# Fitting a nanobody to 5-formyltetrahydrofolate cyclo-ligase

This site on 5-formyltetrahydrofolate cyclo-ligase, an enzyme from an unclassified Bacillota bacterium, mixes greasy side chains with charged ones and exposed backbone. A binder has to cover the nonpolar surface without stranding polar groups that would otherwise pair with water.

Target sequence: MEKKLLRKKHIFMRNQLPYKLVCDLSDEITEKFIESDLYKQSKELFIYVGVKNEVNTLTIIEHALKDDRKVAVPKTYNRGIMKFFYIDSLEELVLGNFGLLEPTNILTEAISNQQSLFLVPGIVFDKAKNRIGYGAGFYDNYLRNHLYHKSIALAYESQIEEEIPATSNDVAMNLIITEKNIYK

Starting nanobody: QVQLVESGGGLVQTGDSLRLSCAASGRTSSIYLMGWFRQAPGKERELVAAILSRNGSTYYADFAKGRFTISRDNAKNMLYLRMSSLKPEDTAVYYCAAERLSVNVQIPEAYDYWGQGTQVTVSS

In silico complex, binder last:
Amino acid sequence: MEKKLLRKKHIFMRNQLPYKLVCDLSDEITEKFIESDLYKQSKELFIYVGVKNEVNTLTIIEHALKDDRKVAVPKTYNRGIMKFFYIDSLEELVLGNFGLLEPTNILTEAISNQQSLFLVPGIVFDKAKNRIGYGAGFYDNYLRNHLYHKSIALAYESQIEEEIPATSNDVAMNLIITEKNIYK
Amino acid sequence: QVQLVESGGGLVQTGDSLRLSCAASGRTSSIYLMGWFRQAPGKERELVAAILSRNGSTYYADFAKGRFTISRDNAKNMLYLRMSSLKPEDTAVYYCAAERLSVNVQIPEAYDYWGQGTQVTVSS
């Protein structure tokens, strides 16, 4: 199935999830993430702020800040450019276009290092940890161009396919955590 | 735990202005996001505007941009919606809503607390 058709299928399926279920599944995923070795070994999280029916990441952000970790949140720009900025609290996020929480550009830009862990959003994944995103290539471009890009995808089990198309420009995840499984 | 009470609705004419108020009480320190929603007869509830409680960052639906202003008085635990240049299509029940920890400003189900609503009717 082509990437475009898979995106349409999985966006439709995710949009059908009741919000209470999104919250419950996100809580289960959060518990598995916090207990993971990759989280425990990390000192800095590069983490998206979940929107719509994405896995809710706010609890992870709050936990990581209280657990003495640096937290960096992305801001997107034109032409596929993405940068991460450190935050000390959720109060430093503002509502941008489309009602998305994002950092202001007066914050300090974060550059990944060997203690960095990325949490990466996506629409569909497979058991080999390939990822299809929203089609703009922000994360693939970013991760491909940074030396230190150890990554976890947070997903619902319903977003896991047996196999999805992947090219040499796509970056696979190191781990996928769902409410039911951990794909290594 | 948090109670929200709207006021300020009524019957106005096209082109008029109106200010809605929402008094919040209870454990208001836990509120991260507040918003105004509206529901016209036979339509689904839709976001009008939202504001982050702590830093005052705002978001507006397209139909509200340039005509409506959301604001908050944290000392009084009041949320406001100033509506200007009102049109008949703005006729709806307007609801105040609040949530503790979520980024889904446009999804009514994400909000934990709701007022009972206040009717706004805009005549030709």
């Amino acid at each position: 199935m082509e990437k475009k058709l898979l995106r349409k299928k999985h966006i439709f399926m995710r949009n059908q999830l009741p919000y209470k279920l999104v919250c419950d599944l996100s809580d289960e995923i959060t518990e598995k993430f916090i207990e993971s070795d990759l989280y425990k070994q990390s000192k800095e999280l590069f983490i998206y702020v979940g929107v719509k029916n994405e896995v809710n990441t706010l609890t992870i952000i709050e936990h990581a800040l209280k657990d003495d970790r640096k937290v960096a949140v992305p801001k997107t720009y034109n032409r596929g450019i993405m940068k991460f900025f450190y935050i000390d609290s959720l109060e430093e996020l503002v509502l941008g276009n489309f009602g998305l929480l994002e950092p202001t550009n007066i914050l300090t830009e974060a550059i990944s290092n060997q203690q960095s862990l990325f949490l990466v959003p996506g629409i569909v994944f497979d058991k080999a940890k390939n990822r299809i995103g929203y089609g703009a290539g922000f994360y693939d471009n970013y991760l491909r161009n940074h030396l230190y890009h150890k990554s976890i995808a947070l997903a619902y089990e319903s977003q896991i396919e047996e196999e999805i198309p992947a090219t040499s420009n796509d970056v696979a995840m190191n781990l996928i955590i769902t409410e039911k499984n951990i794909y290594k | 735990q948090v109670q929200l009470v709207e006021s300020g609705g009524g019957l106005v004419q096209t082109g008029d202005s109106l200010r809605l108020s929402c008094a919040a009480s209870g454990r208001t320190s836990s509120i991260y996001l507040m918003g105004w929603f509206r529901q016209a007869p036979g339509k689904e509830r839709e976001l009008v505007a939202a504001i982050l409680s702590r830093n005052g960052s705002t978001y507006y639906a397209d139909f509200a941009k340039g005509r409506f202003t959301i604001s908050r008085d944290n000392a009084k635990n009041m949320l406001y919606l100033r509506m200007s240049s009102l049109k008949p299509e703005d006729t709806a029940v307007y609801y105040c809503a609040a949530e503790r920890l979520s980024v889904n400003v446009q999804i009514p189900e994400a909000y934990d607390y709701w007022g009972q609503g206040t009717q706004v009717t805009v005549s030709s």

All structures here are modelled, and every effect on binding is a computed judgment of the interface, not a measurement. Residues are numbered sequentially along each chain, without an antibody numbering scheme. Each round makes one or more swaps in the nanobody's binding loops (CDRs) and is compared with the template, the best design so far.

## S53W

What happens when S53 in CDR2 becomes tryptophan? The swap is expected to help, and W53 enters the template. Neither side chain keeps steady contact with the target, so the contacts do not explain the gain.

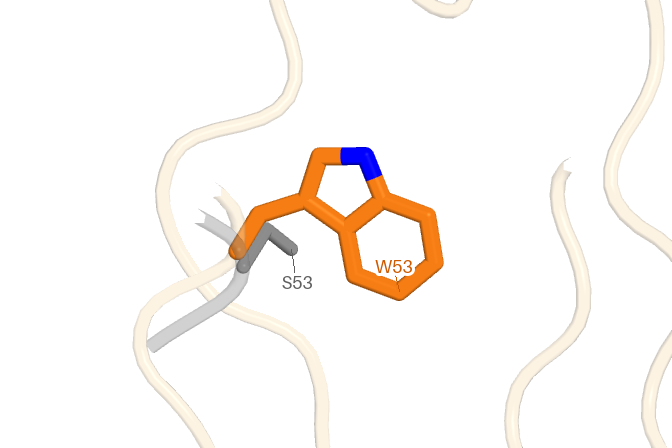
S53W, with the old side chain gray and the new one orange; target residues, blue in these close-ups, are too distant to appear. Only one of the repeated predictions is pictured each time, with dashes for its possible hydrogen bonds; the discussion ignores those that don't recur across predictions.

## N55K

How does lysine fare in place of N55 in CDR2? It ranks worse and is dropped. Asparagine hydrogen-bonds to the backbone of target E91 and L93, whereas lysine only rests against target V94. Binder I107 gains contact with target Y19, but the short amide's backbone bonds probably matter more.

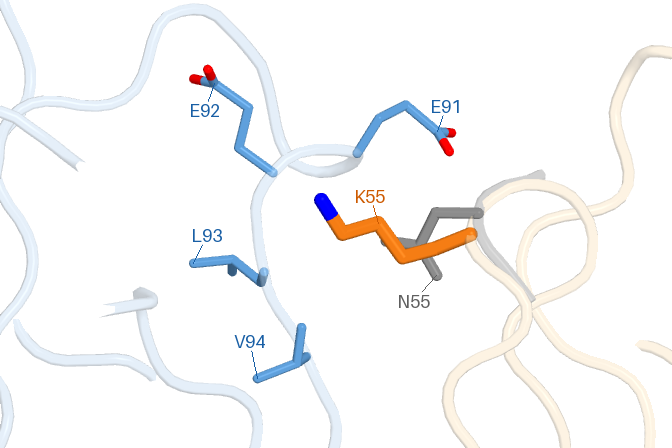
N55K with target E91, E92, L93 and V94.

## S57T

What does an extra methyl group do at S57 in CDR2? The predicted effect is strongly negative, so serine stays. It lies against target V94 and hydrogen-bonds to the backbone of target L95. With threonine, the complex cannot be modelled confidently; perhaps there is no room for a branched side chain so near the backbone.

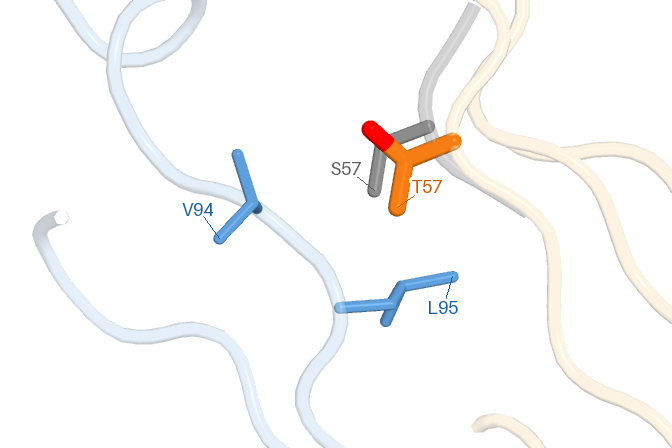
S57T with target V94 and L95.

## V105L

Does lengthening V105 in CDR3 to leucine matter? The ranking hardly moves, and valine remains. Leucine keeps the contact with target G99 and reaches target L95, while binder I107 picks up target Y19. Extra contact need not improve a design.

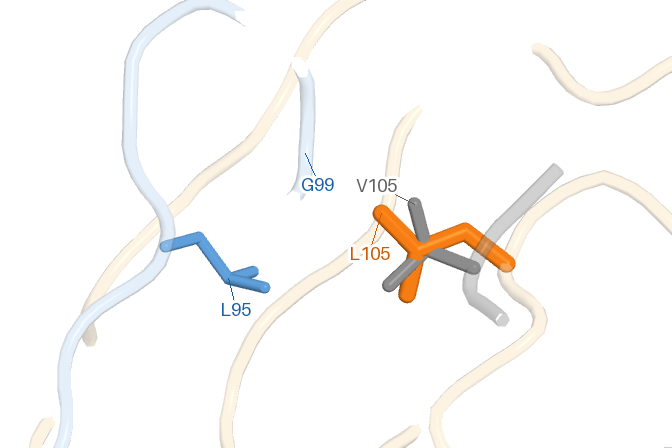
V105L with target L95 and G99.

## Y59I

Can isoleucine stand in for Y59 in CDR2? It is inferior by the score and is discarded. Tyrosine spreads across target L95, N97, F98 and G99, but isoleucine reaches only L95 and F98. Binder N104 and I107 gain contact with target Y19, apparently too little to replace the broad ring.

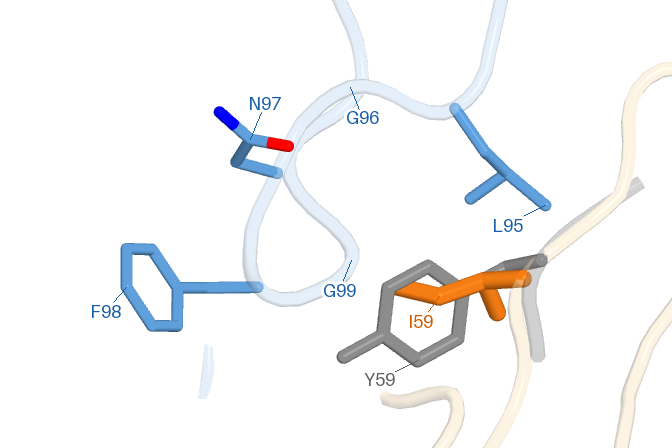
Y59I with target L95 through G99.

## A110D

What follows when A110 in CDR3 becomes aspartate? The swap is expected to hurt badly and is not kept. Alanine's methyl sits against target Y19, while the aspartate design has no reliable placement. Pressing a carboxylate against that ring may cost it water without supplying a partner.

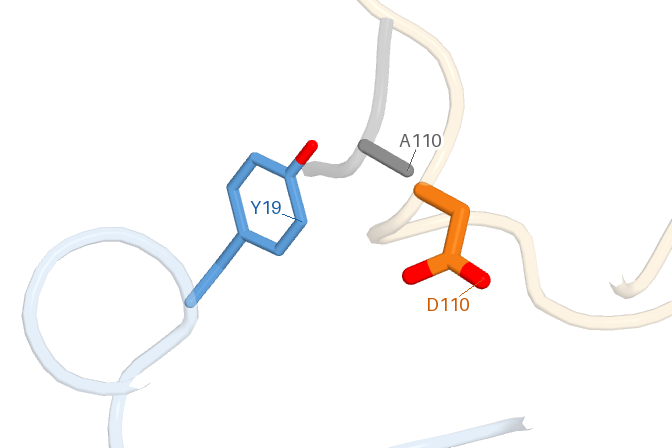
A110D with target Y19.

## Q106D

And what does aspartate do in place of Q106 in CDR3? Its predicted effect is positive, and D106 joins the template. Glutamine merely grazes target F98, whereas aspartate forms a salt bridge with target K52. Binder V105 also gains contact with target L95. Pairing opposite charges is a plausible source of the gain.

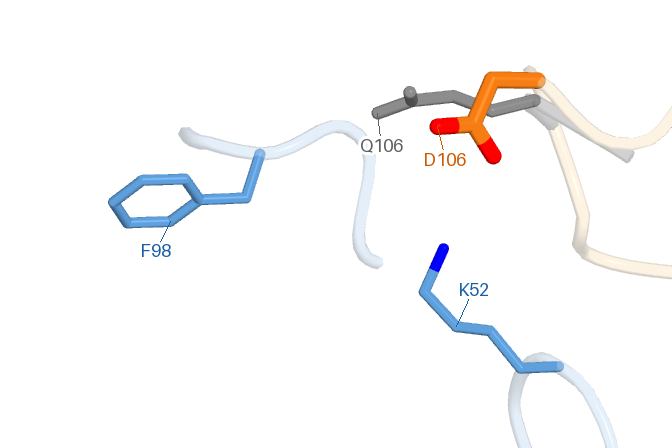
Q106D with target K52 and F98.

## E109S

How does trimming E109 in CDR3 to serine play out? The predicted effect is neutral, so glutamate stays. Its contact with target Y19 fades to a brush, and binder V103 loses target V49. Neither contact seems essential.

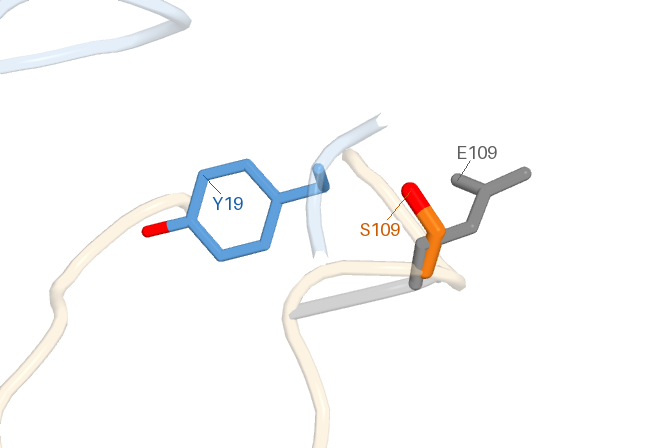
E109S with target Y19.

## R54K

Does it matter which base occupies position 54 in CDR2? Lysine ranks about level with arginine, and R54 remains. Both lie against target E91. Lysine adds a salt bridge there, as arginine did in the starting model, while binder V103 loses target V49. The two bases look interchangeable.

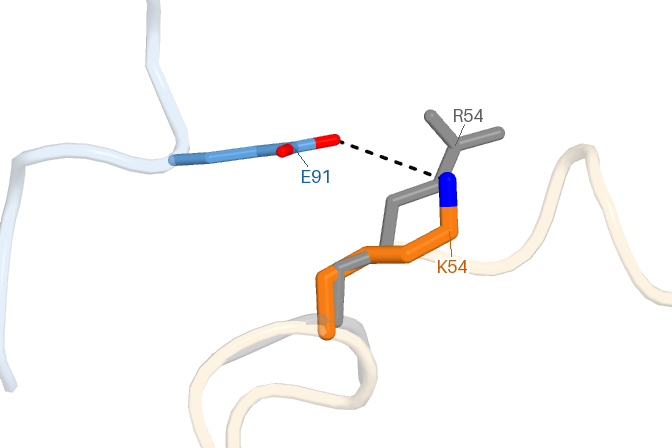
R54K with target E91.

## Y32Q

What if Y32 in CDR1 becomes glutamine? The design ranks worse and is set aside. Tyrosine hydrogen-bonds to the backbone of target L90 and leans on target L90 and L101. Glutamine holds no steady contact, which probably explains the decline. The binder's own L101 also loses target L58 and E62.

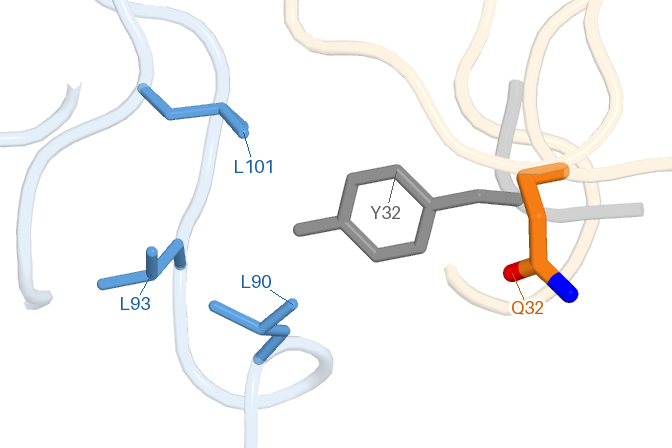
Y32Q with target L90, L93 and L101.

## Y32R

How does arginine do at the same position? It is superior by the score, and R32 enters the template. It gives up tyrosine's contacts to lie along target L58 and form a salt bridge with target E62. That combination of long stem and charged tip seems to outweigh the losses, which include binder L101's contacts with target L58 and E62, and binder V103's with target V49.

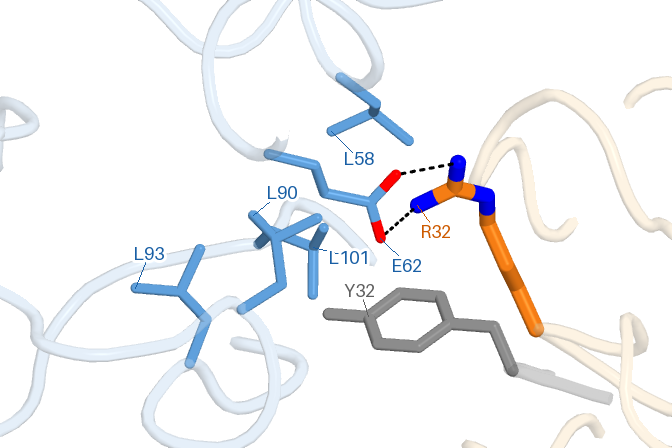
Y32R with target L58, E62, L90, L93 and L101.

## Y59L, S102Y and D106E

What comes of combining Y59L in CDR2 with S102Y and D106E in CDR3? The predicted effect is sharply negative, and none is kept. In the template, Y59 covers target L95 and N97 through G99, S102 hydrogen-bonds to target Y19, and D106 now only skims target K52. The variant yields no dependable model, and no single swap can be blamed.

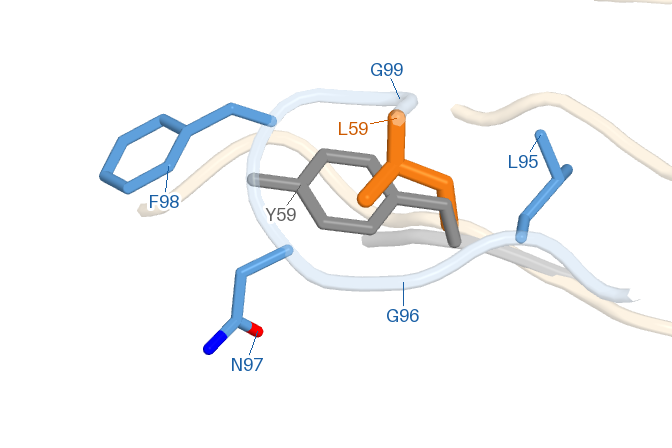
Y59L with target L95 through G99.

## R54T, S102D and V103I

How does R54T in CDR2 fare alongside S102D and V103I in CDR3? The set is expected to hurt, so the template stands. T54 still touches target E91, and I103 still touches target L101. D102 keeps serine's hydrogen bond to target Y19 and adds another to target N56, while binder E109 gains Y19. These contacts do not account for the decline.

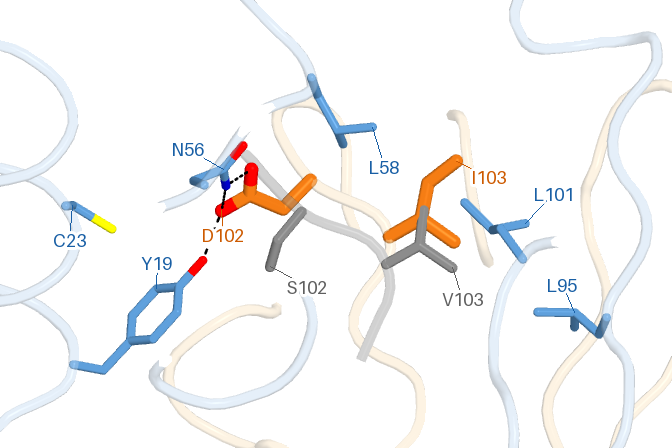
S102D and V103I with target Y19, C23, N56, L58, L95 and L101.

## Y59G

What happens when glycine replaces Y59? The design ranks far worse, and tyrosine stays. Its coverage of target L95 and N97 through G99 shrinks to a faint touch on L95, although binder I107 and E109 gain target Y19. Taken with isoleucine, this suggests that the less of this patch is covered, the greater the penalty.

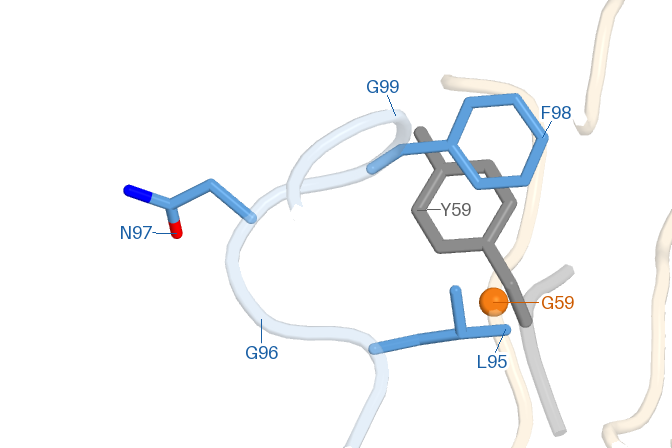
Y59G with target L95 through G99.

## R32P

Can proline take over from R32 in CDR1? It is markedly inferior by the score and is dropped. The contact with target L58 and the salt bridge to target E62 vanish, and binder Y59 loses target N97. Like glutamine, proline finds no steady partner, and its rigid ring may also distort the loop.

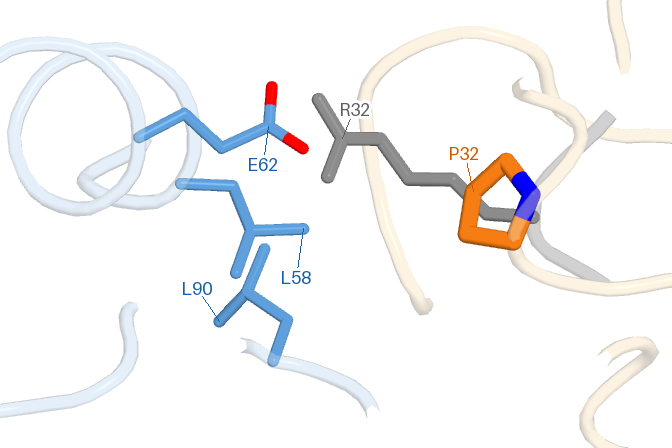
R32P with target L58, E62 and L90.

## R32Y, E99N and V103S

What results from R32Y in CDR1 with E99N and V103S in CDR3? The trio is expected to help and becomes the template. Y32 trades arginine's contacts for its earlier hold on target L90 and L101. Position 99 has no steady target contact either way. S103 keeps valine's contact with target L101 and adds a hydrogen bond to the backbone of target G50.

Elsewhere, binder L101, N104 and E109 gain target L58, V51 and Y19, respectively. The new backbone bond is an appealing explanation, but the credit belongs to the set.

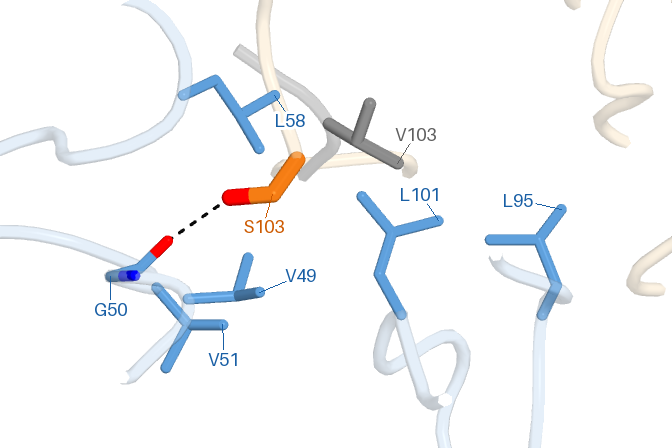
V103S with target V49, G50, V51, L58, L95 and L101.

## S102F

How does phenylalanine do in place of S102 in CDR3? It is expected to hurt considerably, so serine remains. In this template, serine only brushes target Y19 and L58; the ring does likewise and also grazes target L101. The contacts say little about the drop, though the bulk may disturb the loop.

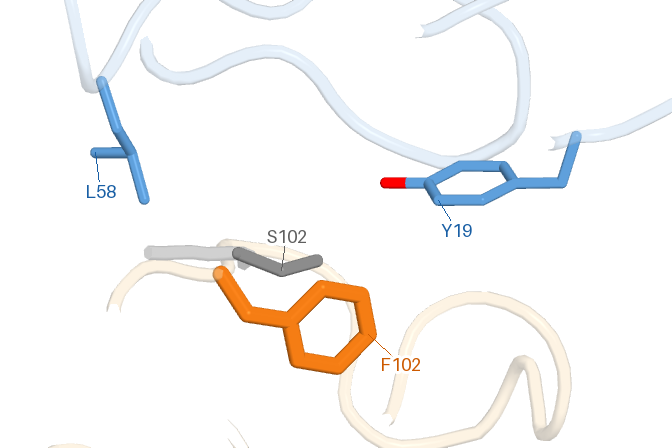
S102F with target Y19 and L58.

## S57F, S103Y and V105T

What about S57F in CDR2 together with S103Y and V105T in CDR3? The design ranks much worse, cannot be placed confidently, and is discarded. In the template, S57 and S103 hydrogen-bond to the backbone of target L95 and G50, respectively, and V105 lies on target L95 and G99. Rings may crowd the serine positions, but the swaps cannot be judged separately.

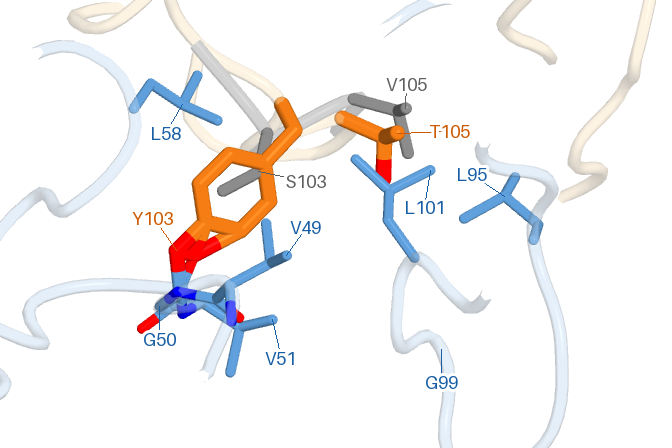
S103Y and V105T with target V49, G50, V51, L58, L95, G99 and L101.

## The final design

The best design carries S53W, E99N, V103S and Q106D, with tyrosine back at position 32. It ranks far better than the start, and its predicted interface is confident.

Final nanobody: QVQLVESGGGLVQTGDSLRLSCAASGRTSSIYLMGWFRQAPGKERELVAAILWRNGSTYYADFAKGRFTISRDNAKNMLYLRMSSLKPEDTAVYYCAANRLSSNVDIPEAYDYWGQGTQVTVSS

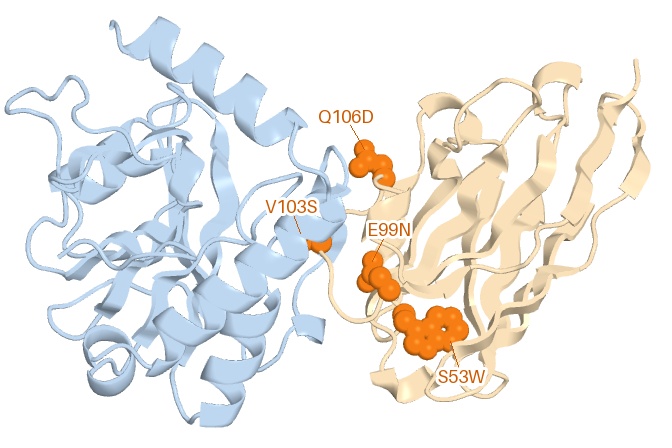
The final complex, with the target pale blue, the binder pale orange and the side chains that differ from the start as orange spheres.

## What this target wants

The predictions favor compact polar side chains facing the target's backbone: binder N55 at E91 and L93, and binder S57 at L95. In CDR3, S103 and N104 similarly bond to target G50 and K52, though neither was tested alone.

They also favor covering the nonpolar surface, with binder Y59 across target L95, F98 and G99, and the small A110 against target Y19. Binder L52, V105 and L101 extend that coverage. Position 32 needs to reach a partner, either as tyrosine at target L90 or as arginine at target E62. Aspartate at binder position 106 suits target K52, and W53 is favored for reasons the contacts leave open.

Positions 54, 105 and 109 tolerate the single swaps tried. The predictions argue against lysine at 55, anything bulkier than serine at 57, a smaller residue at 59, glutamine or proline at 32, a ring at 102 and an acid at 110.